Editing a nanobody against a Pseudooceanicola response regulator

The target is a response regulator from Pseudooceanicola, possibly a single domain of the protein: MARILLMEDEVDQAVMLSLIIEKRGHQVDIAASADEAIAKADATAYDLVITDLFVQQKGVQVGSGGLRLIGFLRNGTRTGPVATERSVPIIAMSGVLGGPSEGHFLKIAETTGANIRLEKPVPPQKLHAAIDDLLKG

The starting nanobody, numbered sequentially along its chain, is: EVQLVESGGGLVQPGGSLRLSCTASGMSPFWDALGWYRQAPGNQRELAATITIFGRTAYADSVKGRFTISRDKNTVYLQMNSLKPEDTAVYYCHLFQIGEDDGYETYWGQGTQVTVSS

Computed backbone of the complex, before any changes:
């Protein structure tokens, strides 16, 4: 049993992903934004972080939230104790990559410290395998 | 085969209340989430509220604080308070389940009209 932080701003996707995680016996907390996710990681020691790289804003994808969360976890300035370790395993998720800007964000996620990349829609078995793999190490 | 039986829609004035219900039945009674999506004319169908088998509730931002979803066995209820004209839509009961092979399965009710007009 692990405690997992999931950053996903689309409510129906967050519920679907949380069900996949919970059915395998893990506990999941959901954050809808990078600010919320950072606050949770600061207060609670998570064993794994799963984050979407893109968020919708007025129907347009914007790609800064997940990268900001990854950057905070790996390299963020901390003024006091932070419960979640800098080394926490991170799964980054993205939608169908059709343009250079989406590929650019995936490269940045890899460079800044995501451990695994998954392309949405993420099959339940693939998500479980990624979680299991990262929790072994 | 899963069947969803919805009730509770209707016409109401702004500020009023309605209570929707949806009962899941059939040869596959197992479900992971049960709730409502809604579709206004000219719009895409969007989540309104759902509750999971683990008790997690989720709401669209536009209905938070006004709608409350609750569960009694295979029936879910949506209490809709402080209704606004923009809540006017067809509300569809939605059942979601993760299959034995980790595939996704979804089922939809027939829809019930909710109309909020002065």
């Amino acid at each position: 049993m692990a405690r997992i932080l999931l950053m996903e701003d689309e409510v129906d996707q967050a519920v679907m992903l949380s069900l996949i995680i919970e059915k395998r016996g893990h506990q999941v907390d959901i954050a809808a934004s990078a600010d919320e996710a950072i606050a949770k990681a600061d207060a609670t020691a998570y064993d794994l972080v799963i984050t979407d790289l893109f968020v919708q804003q007025k129907g347009v994808q914007v790609g800064s939230g997940g990268l900001r969360l990854i950057g905070f976890l790996r390299n963020g300035t901390r003024t006091g104790p932070v419960a979640t370790e800098r080394s926490v395993p991170i799964i980054a998720m993205s939608g169908v990559l059709g343009g250079p800007s989406e590929g650019h964000f995936l490269k940045i996620a890899e460079t800044t410290g995501a451990n695994i990349r998954l392309e949405k829609p993420v099959p339940p078995q693939k998500l479980h395998a990624a979680i299991d793999d990262l929790l072994k190490g | 085969e899963v069947q969803l039986v919805e009730s509770g829609g209707g016409l109401v004035q702004p500020g009023g209340s309605l209570r929707l219900s949806c009962t899941a039945s059939g040869m596959s009674p197992f479900w992971d989430a049960l709730g409502w999506y809604r579709q206004a004319p000219g719009n895409q169908r969007e989540l309104a509220a759902t509750i999971t088998i683990f008790g997690r509730t989720a709401y669209a931002d536009s209905v938070k604080g006004r709608f409350t979803i609750s569960r009694d066995k295979n029936t879910v209820y949506l209490q809709m308070n402080s209704l606004k004209p923009e809540d006017t839509a067809v509300y569809y009961c939605h059942l979601f389940q993760i299959g034995e092979d980790d595939g996704y399965e979804t089922y939809w009710g027939q829809g019930t009209q909710v109309t909020v007009s002065s």

Every structure and binding outcome here is a computational prediction, not a measurement.

Trial 1 makes the edit I98V in CDR3 of the starting nanobody, our first template. I98 rests against the target's L19, I20 and K23. The variant is predicted to associate about as readily as the template, which stays unchanged. Valine keeps I20 and trades L19 and K23 for the target's P124, which the binder's D102 releases. A slightly smaller hydrophobic side chain seems to serve equally well.

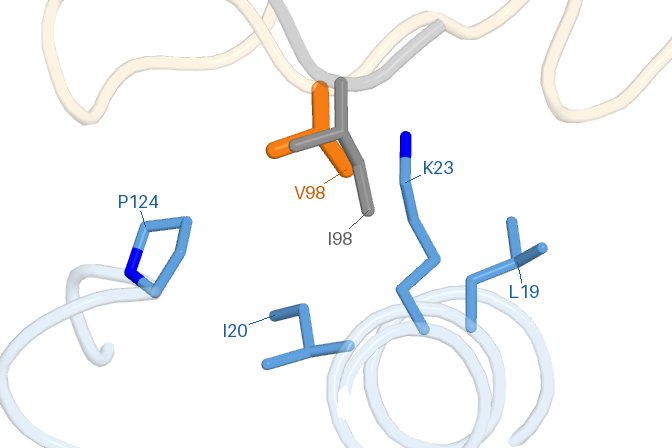
I98V beside the target's L19, I20, K23 and P124, with the old side chain gray, the new one orange and target residues blue. In every panel, a dashed line is a polar contact in that particular model; the text goes by what most predictions agree on, which may be fewer bonds.

Trial 2 combines A33L/T50Y/F54E. A33 in CDR1 grazes the target's L19, while in CDR2, T50 sits on V15 and F54 lies across L19, E22 and K23. As I read the prediction, this is a large loss for binding, and it is discarded. No reliable bound arrangement emerges. Crowding by the larger side chains or the new charge could be responsible, but the edits cannot be separated.

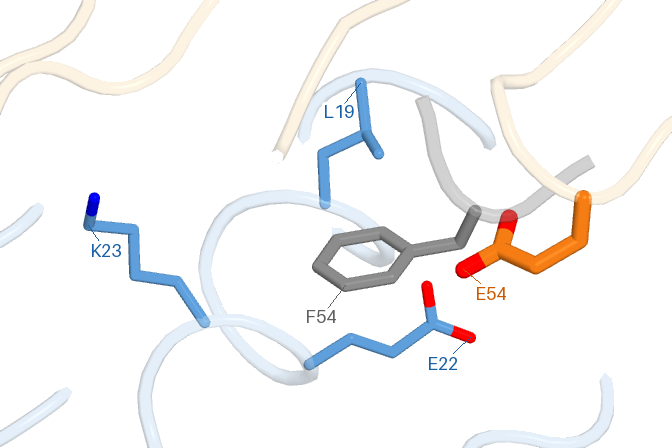
F54E with the target's L19, E22 and K23.

Trial 3 tests F30Q/R56P/Y104N. The binder's F30 has no lasting target contact. R56 in CDR2 lies against the target's S18 and I30, forms a salt bridge with E22 and hydrogen-bonds to the V28 backbone. Y104 in CDR3 contacts M16, I20 and P124 and hydrogen-bonds to the V122 backbone. Against the target, the variant is predicted to perform far worse than the template and is dropped. Its placement is uncertain. Proline cannot supply arginine's charge or hydrogen bonds, and asparagine lacks tyrosine's ring, so either could contribute.

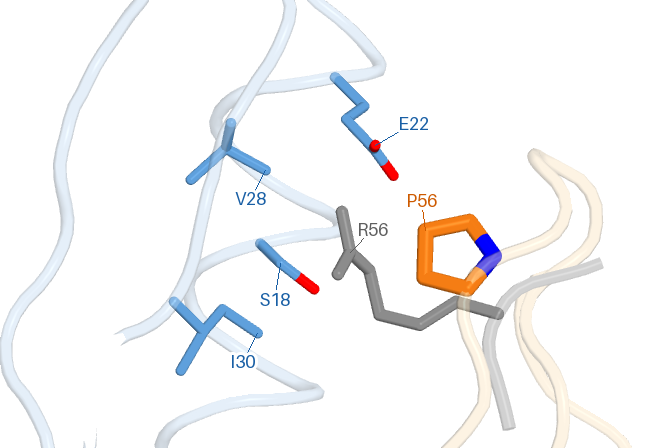
R56P with the target's S18, E22, V28 and I30.

Trial 4 makes D32N in CDR1, where the aspartate touches the target's L19 and K23 and forms a salt bridge with the lysine. The modelled variant associates less readily than the template, so D32 stays. Asparagine only brushes L19, and the salt bridge is gone. Elsewhere, the binder's F54 leaves E22 and K23 as W31 moves onto them, L47 leaves V11, and Y37 gains a hydrogen bond to D12. Since asparagine is nearly aspartate's shape, the missing charge is the likely cause.

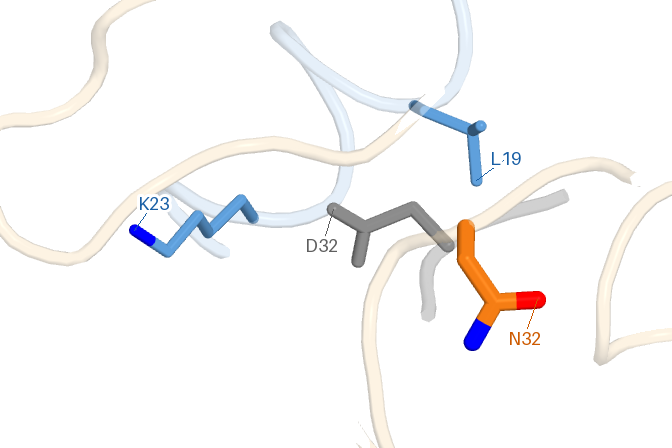
D32N with the target's L19 and K23.

Trial 5 takes F54E alone, replacing the ring that covers the target's L19, E22 and K23. To my eye, the prediction is a loss for binding, and F54 is retained. Glutamate finds no stable contact. The binder's D32 loses its packing on L19 and K23, and R56 its bond to V28, although Y37 gains D12 and F96 gains I20. The edit probably costs nonpolar contact while putting a negative charge near the target's E22. The setback is smaller than in trial 2, suggesting that the other edits there added to it.

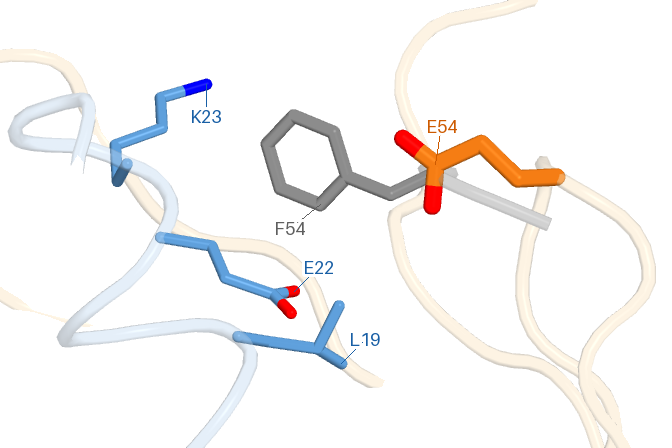
F54E on its own, with the target's L19, E22 and K23.

Trial 6 alters CDR3 with F96L/I98V/G99F. F96 rests on the target's M16 and L19, I98 on L19, I20 and K23, and G99 has no consistent partner. Against the target, this variant is predicted to outperform the template, and it becomes the new template. L96 just reaches L19, F99 skims P124, and V98 sits on L19 with a backbone hydrogen bond to K23. I98V alone was neutral, so the benefit presumably involves the other edits, perhaps by reshaping the loop. These light contacts do not fully explain it.

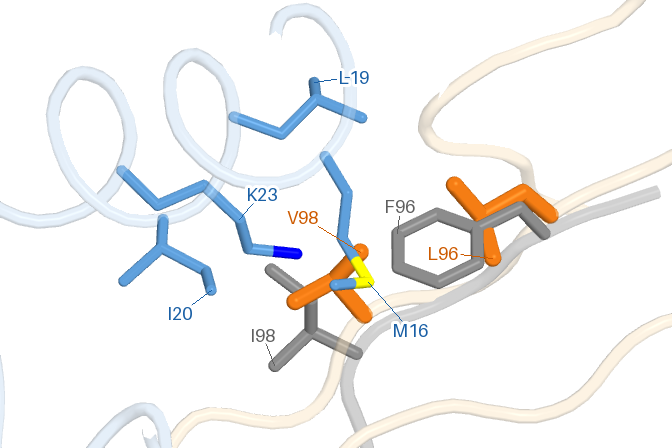
I98V and F96L with the target's M16, L19, I20 and K23.

Trial 7 makes Y104E. In the current template, the tyrosine contacts only the target's M16. The variant is expected to associate about as readily as the template, and Y104 stays. Glutamate also lies against M16, probably through the nonpolar part of its side chain, so the ring appears dispensable in this setting.

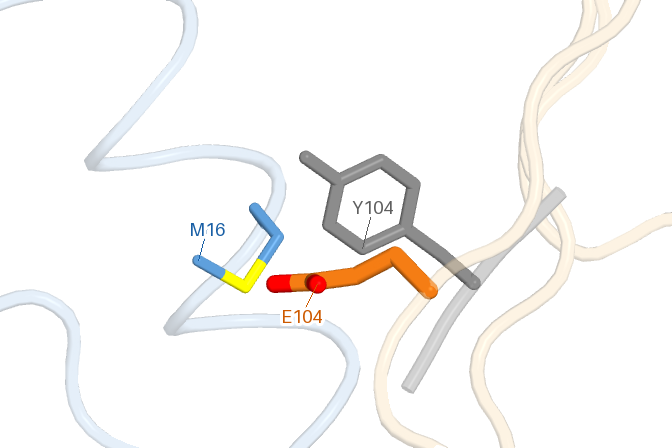
Y104E beside the target's M16.

Trial 8 applies T50N/F54V/L96F/G103D. T50 contacts the target's V15, F54 spans L19, E22 and K23, L96 lightly touches L19, and G103 holds no steady contact. I take the computed result as a large loss for binding, and the edits are set aside. The variant has no dependable pose. Losing the F54 ring is a plausible contributor, as in trial 5, but nothing isolates it or the return to F96.

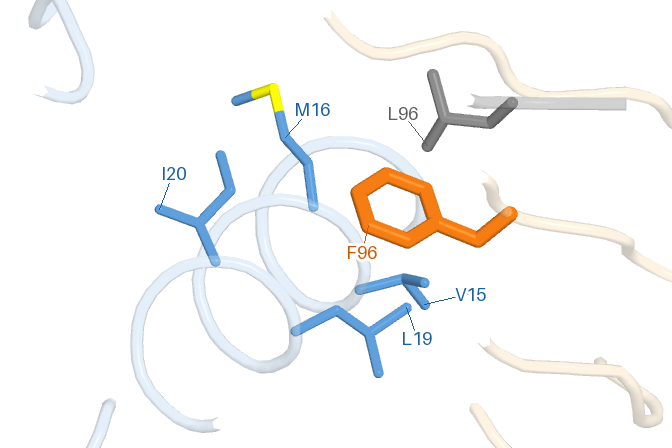
L96F with the target's V15, M16, L19 and I20.

Trial 9 introduces D32E/F54W/G103K/Y104L. D32 pairs with the target's K23 and touches L19, F54 covers L19, E22 and K23, G103 has no regular partner, and Y104 meets M16. The variant's predicted performance against the target falls far below the template's, and it is not kept. It cannot be placed with confidence, so no contacts explain the result. Keeping an acid at 32 and an aromatic at 54 is not enough in this combination.

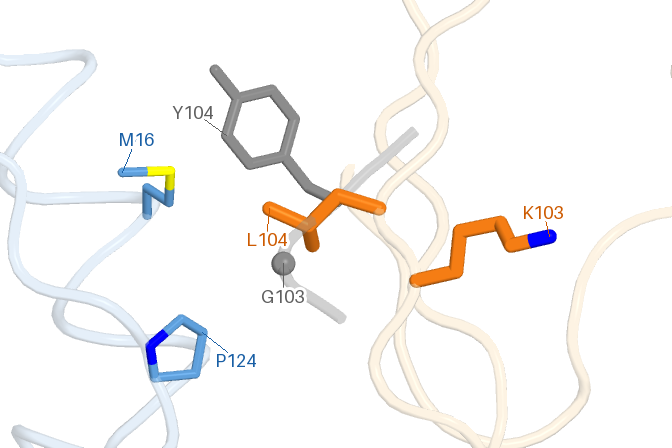
Y104L and G103K near the target's M16 and P124, with the variant overlaid on the template's pose.

Trial 10 makes A58F in CDR2, where alanine only grazes the target's V11 and V15. The variant is predicted to associate more readily than the template and takes its place. Phenylalanine settles against the target's V11, A14, V15 and I30, while the binder's R56 gives up S18. The ring likely buries a hydrophobic patch that alanine was too short to cover.

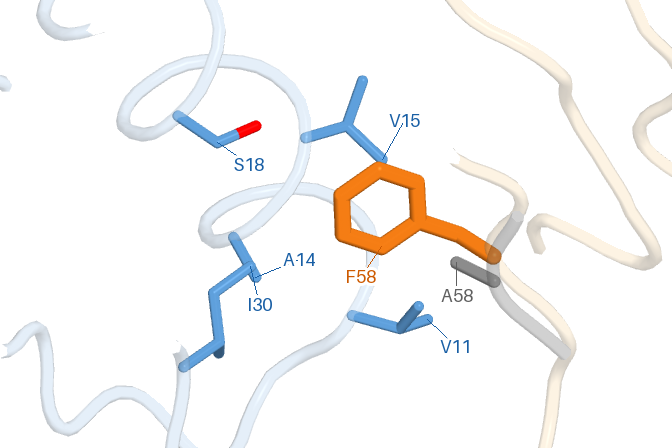
A58F with the target's V11, A14, V15, S18 and I30.

Trial 11 makes F58W, replacing the ring now seated on the target's V11, A14, V15 and I30. The way I see it, this is a predicted loss for binding, and F58 remains. Tryptophan touches the same residues, so the contacts alone give no explanation. Its larger ring may fit the patch less comfortably.

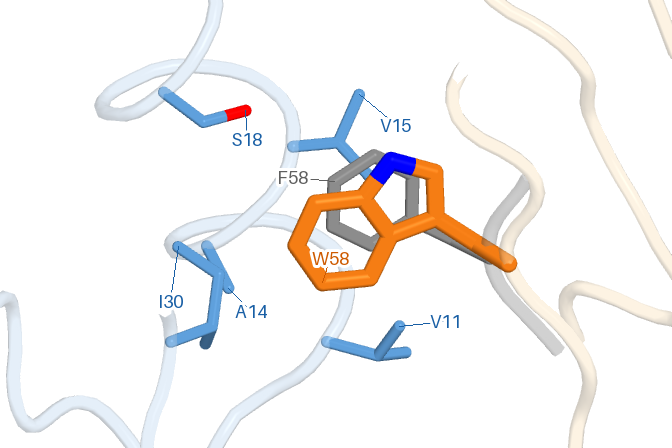
F58W with the target's V11, A14, V15, S18 and I30.

Trial 12 combines R56K/F58Y/D102S/Y104V. R56 bonds with the target's E22 and V28 backbone and touches I30, and F58 covers V11, A14, V15 and I30. D102 lies along P123, P124 and Q125, and Y104 on M16. Against the target, the modelled variant does worse than the template and is passed over. K56 preserves the salt bridge and backbone bond but misses I30, Y58 misses A14, S102 disengages, and V104 keeps M16. The binder's V98 gains L19 while L96 loses M16. Several small packing losses may add up.

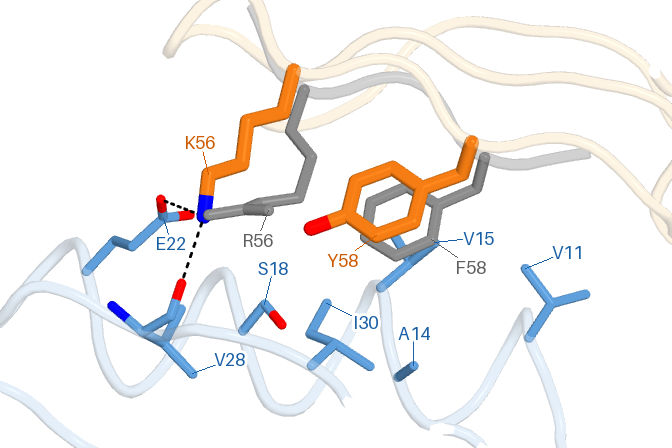
F58Y and R56K with the target's V11, A14, V15, S18, E22, V28 and I30.

Trial 13 tests F30G/I53V/D101Y/T106H, spread over all three CDRs. The binder's F30, I53 and T106 make no sustained target contact, and D101 brushes the target's Q125. The variant is computed to associate more readily than the template, and all four edits carry forward. Y101 lies against Q125, V53 and H106 lightly touch L19 and M16 respectively, and G30 stays clear. The binder's E100 gains a backbone-to-backbone hydrogen bond with Q125, and V98 contacts L19 and P124. Meanwhile V98's bond to K23 disappears, as do L96's contact with M16 and D102's with Q125. A better seating of CDR3 near Q125 may explain the gain, though no single edit can be credited.

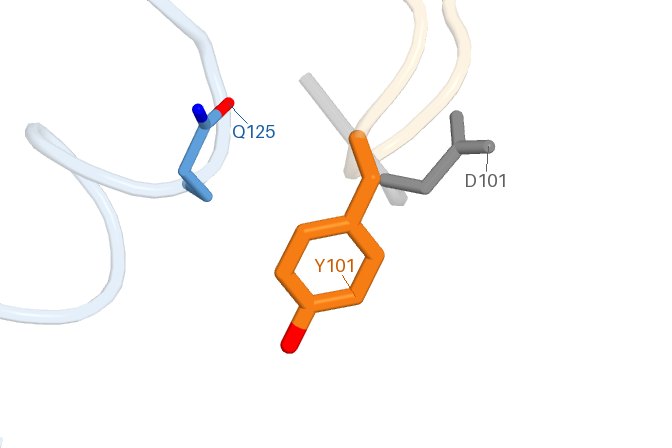
D101Y beside the target's Q125.

Trial 14 changes CDR2 with T50S/R56W/F58Y/Y59F. T50 sits on the target's V15, R56 engages E22, V28 and I30, F58 covers V11, A14, V15 and I30, and Y59 skims V11. I read this as a large predicted loss for binding, and the template stands. W56 touches and hydrogen-bonds to E22, but the salt bridge and the V28 and I30 contacts vanish. S50 hardly reaches V15, Y58 trades A14 for a hydrogen bond to S18, and F59 still skims V11. Losing arginine's charge is a reasonable suspect, but the other edits may share the blame.

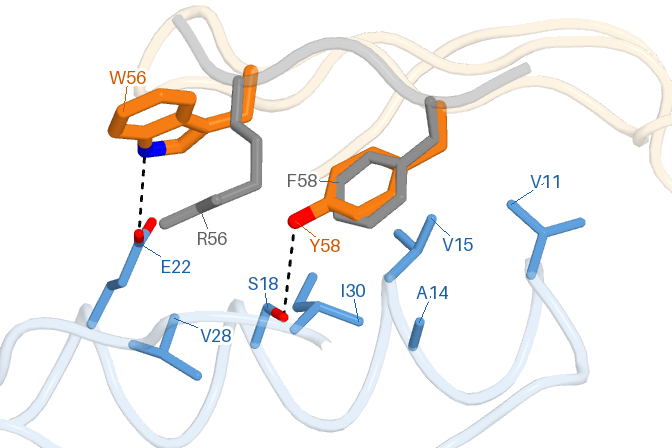
F58Y and R56W with the target's V11, A14, V15, S18, E22, V28 and I30.

Trial 15 makes D32T, replacing the aspartate that touches the target's L19 and forms a salt bridge with K23. Against the target, the variant is predicted to fare far worse than the template, so D32 is kept. Threonine loses K23 and only grazes L19. The binder's W31 moves onto K23, and Y37 replaces L47 against D12, adding a hydrogen bond. As with asparagine, such rearrangements apparently cannot make up for the salt bridge.

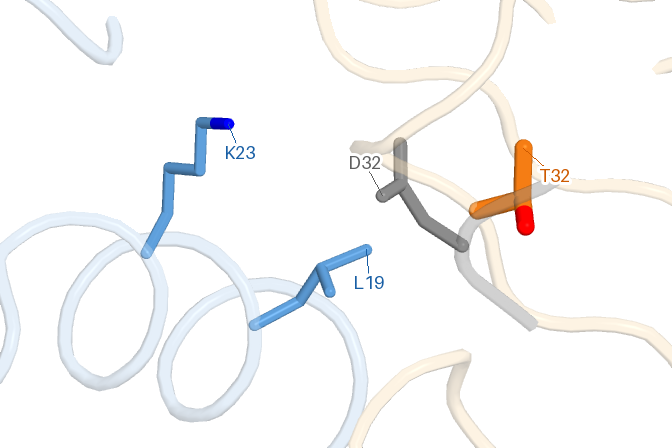
D32T with the target's L19 and K23.

The best design overall comes from trial 13 and is predicted to bind far better than the start, with a confidently modelled interface. It carries F30G/I53V/A58F/F96L/I98V/G99F/D101Y/T106H, and its sequence is: EVQLVESGGGLVQPGGSLRLSCTASGMSPGWDALGWYRQAPGNQRELAATITVFGRTFYADSVKGRFTISRDKNTVYLQMNSLKPEDTAVYYCHLLQVFEYDGYEHYWGQGTQVTVSS

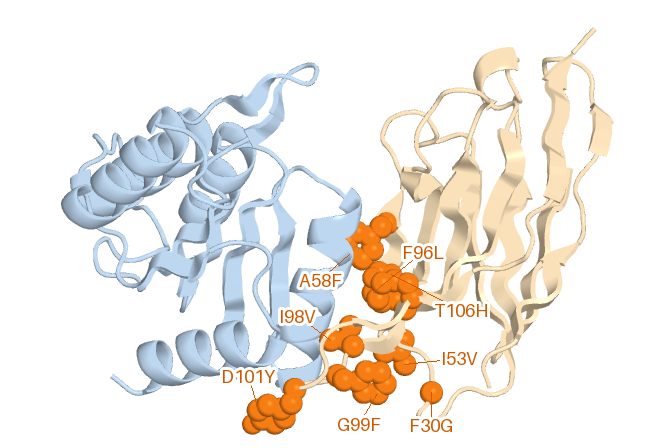
The final complex, with the target pale blue, the binder pale orange and side chains that differ from the start as orange spheres.

The predictions favor a binder that covers the nonpolar face of the target's V11 to K23 helix and matches its charges. Single edits give the clearest support to the binder's D32, an acid for K23; F54, a ring over L19, E22 and K23; and F58, a ring sized for V11, A14, V15 and I30. R56 supplies a positive charge for the target's E22 and a bond to the V28 backbone, though it was never varied alone. The binder's L47, T50 and T52 add packing along the helix.

In CDR3, the favored design places a small hydrophobic V98 against the target's L19 and P124, E100 against Q125 and H128 with hydrogen bonds, and Y101 against Q125. Y104 covers M16, I20 and P124, although an earlier template tolerated glutamate there. The predictions argue against neutralizing binder position 32, putting an acid at 54, or filling 58 with something as small as alanine or as large as tryptophan. More tentatively, they discourage giving up the arginine at 56.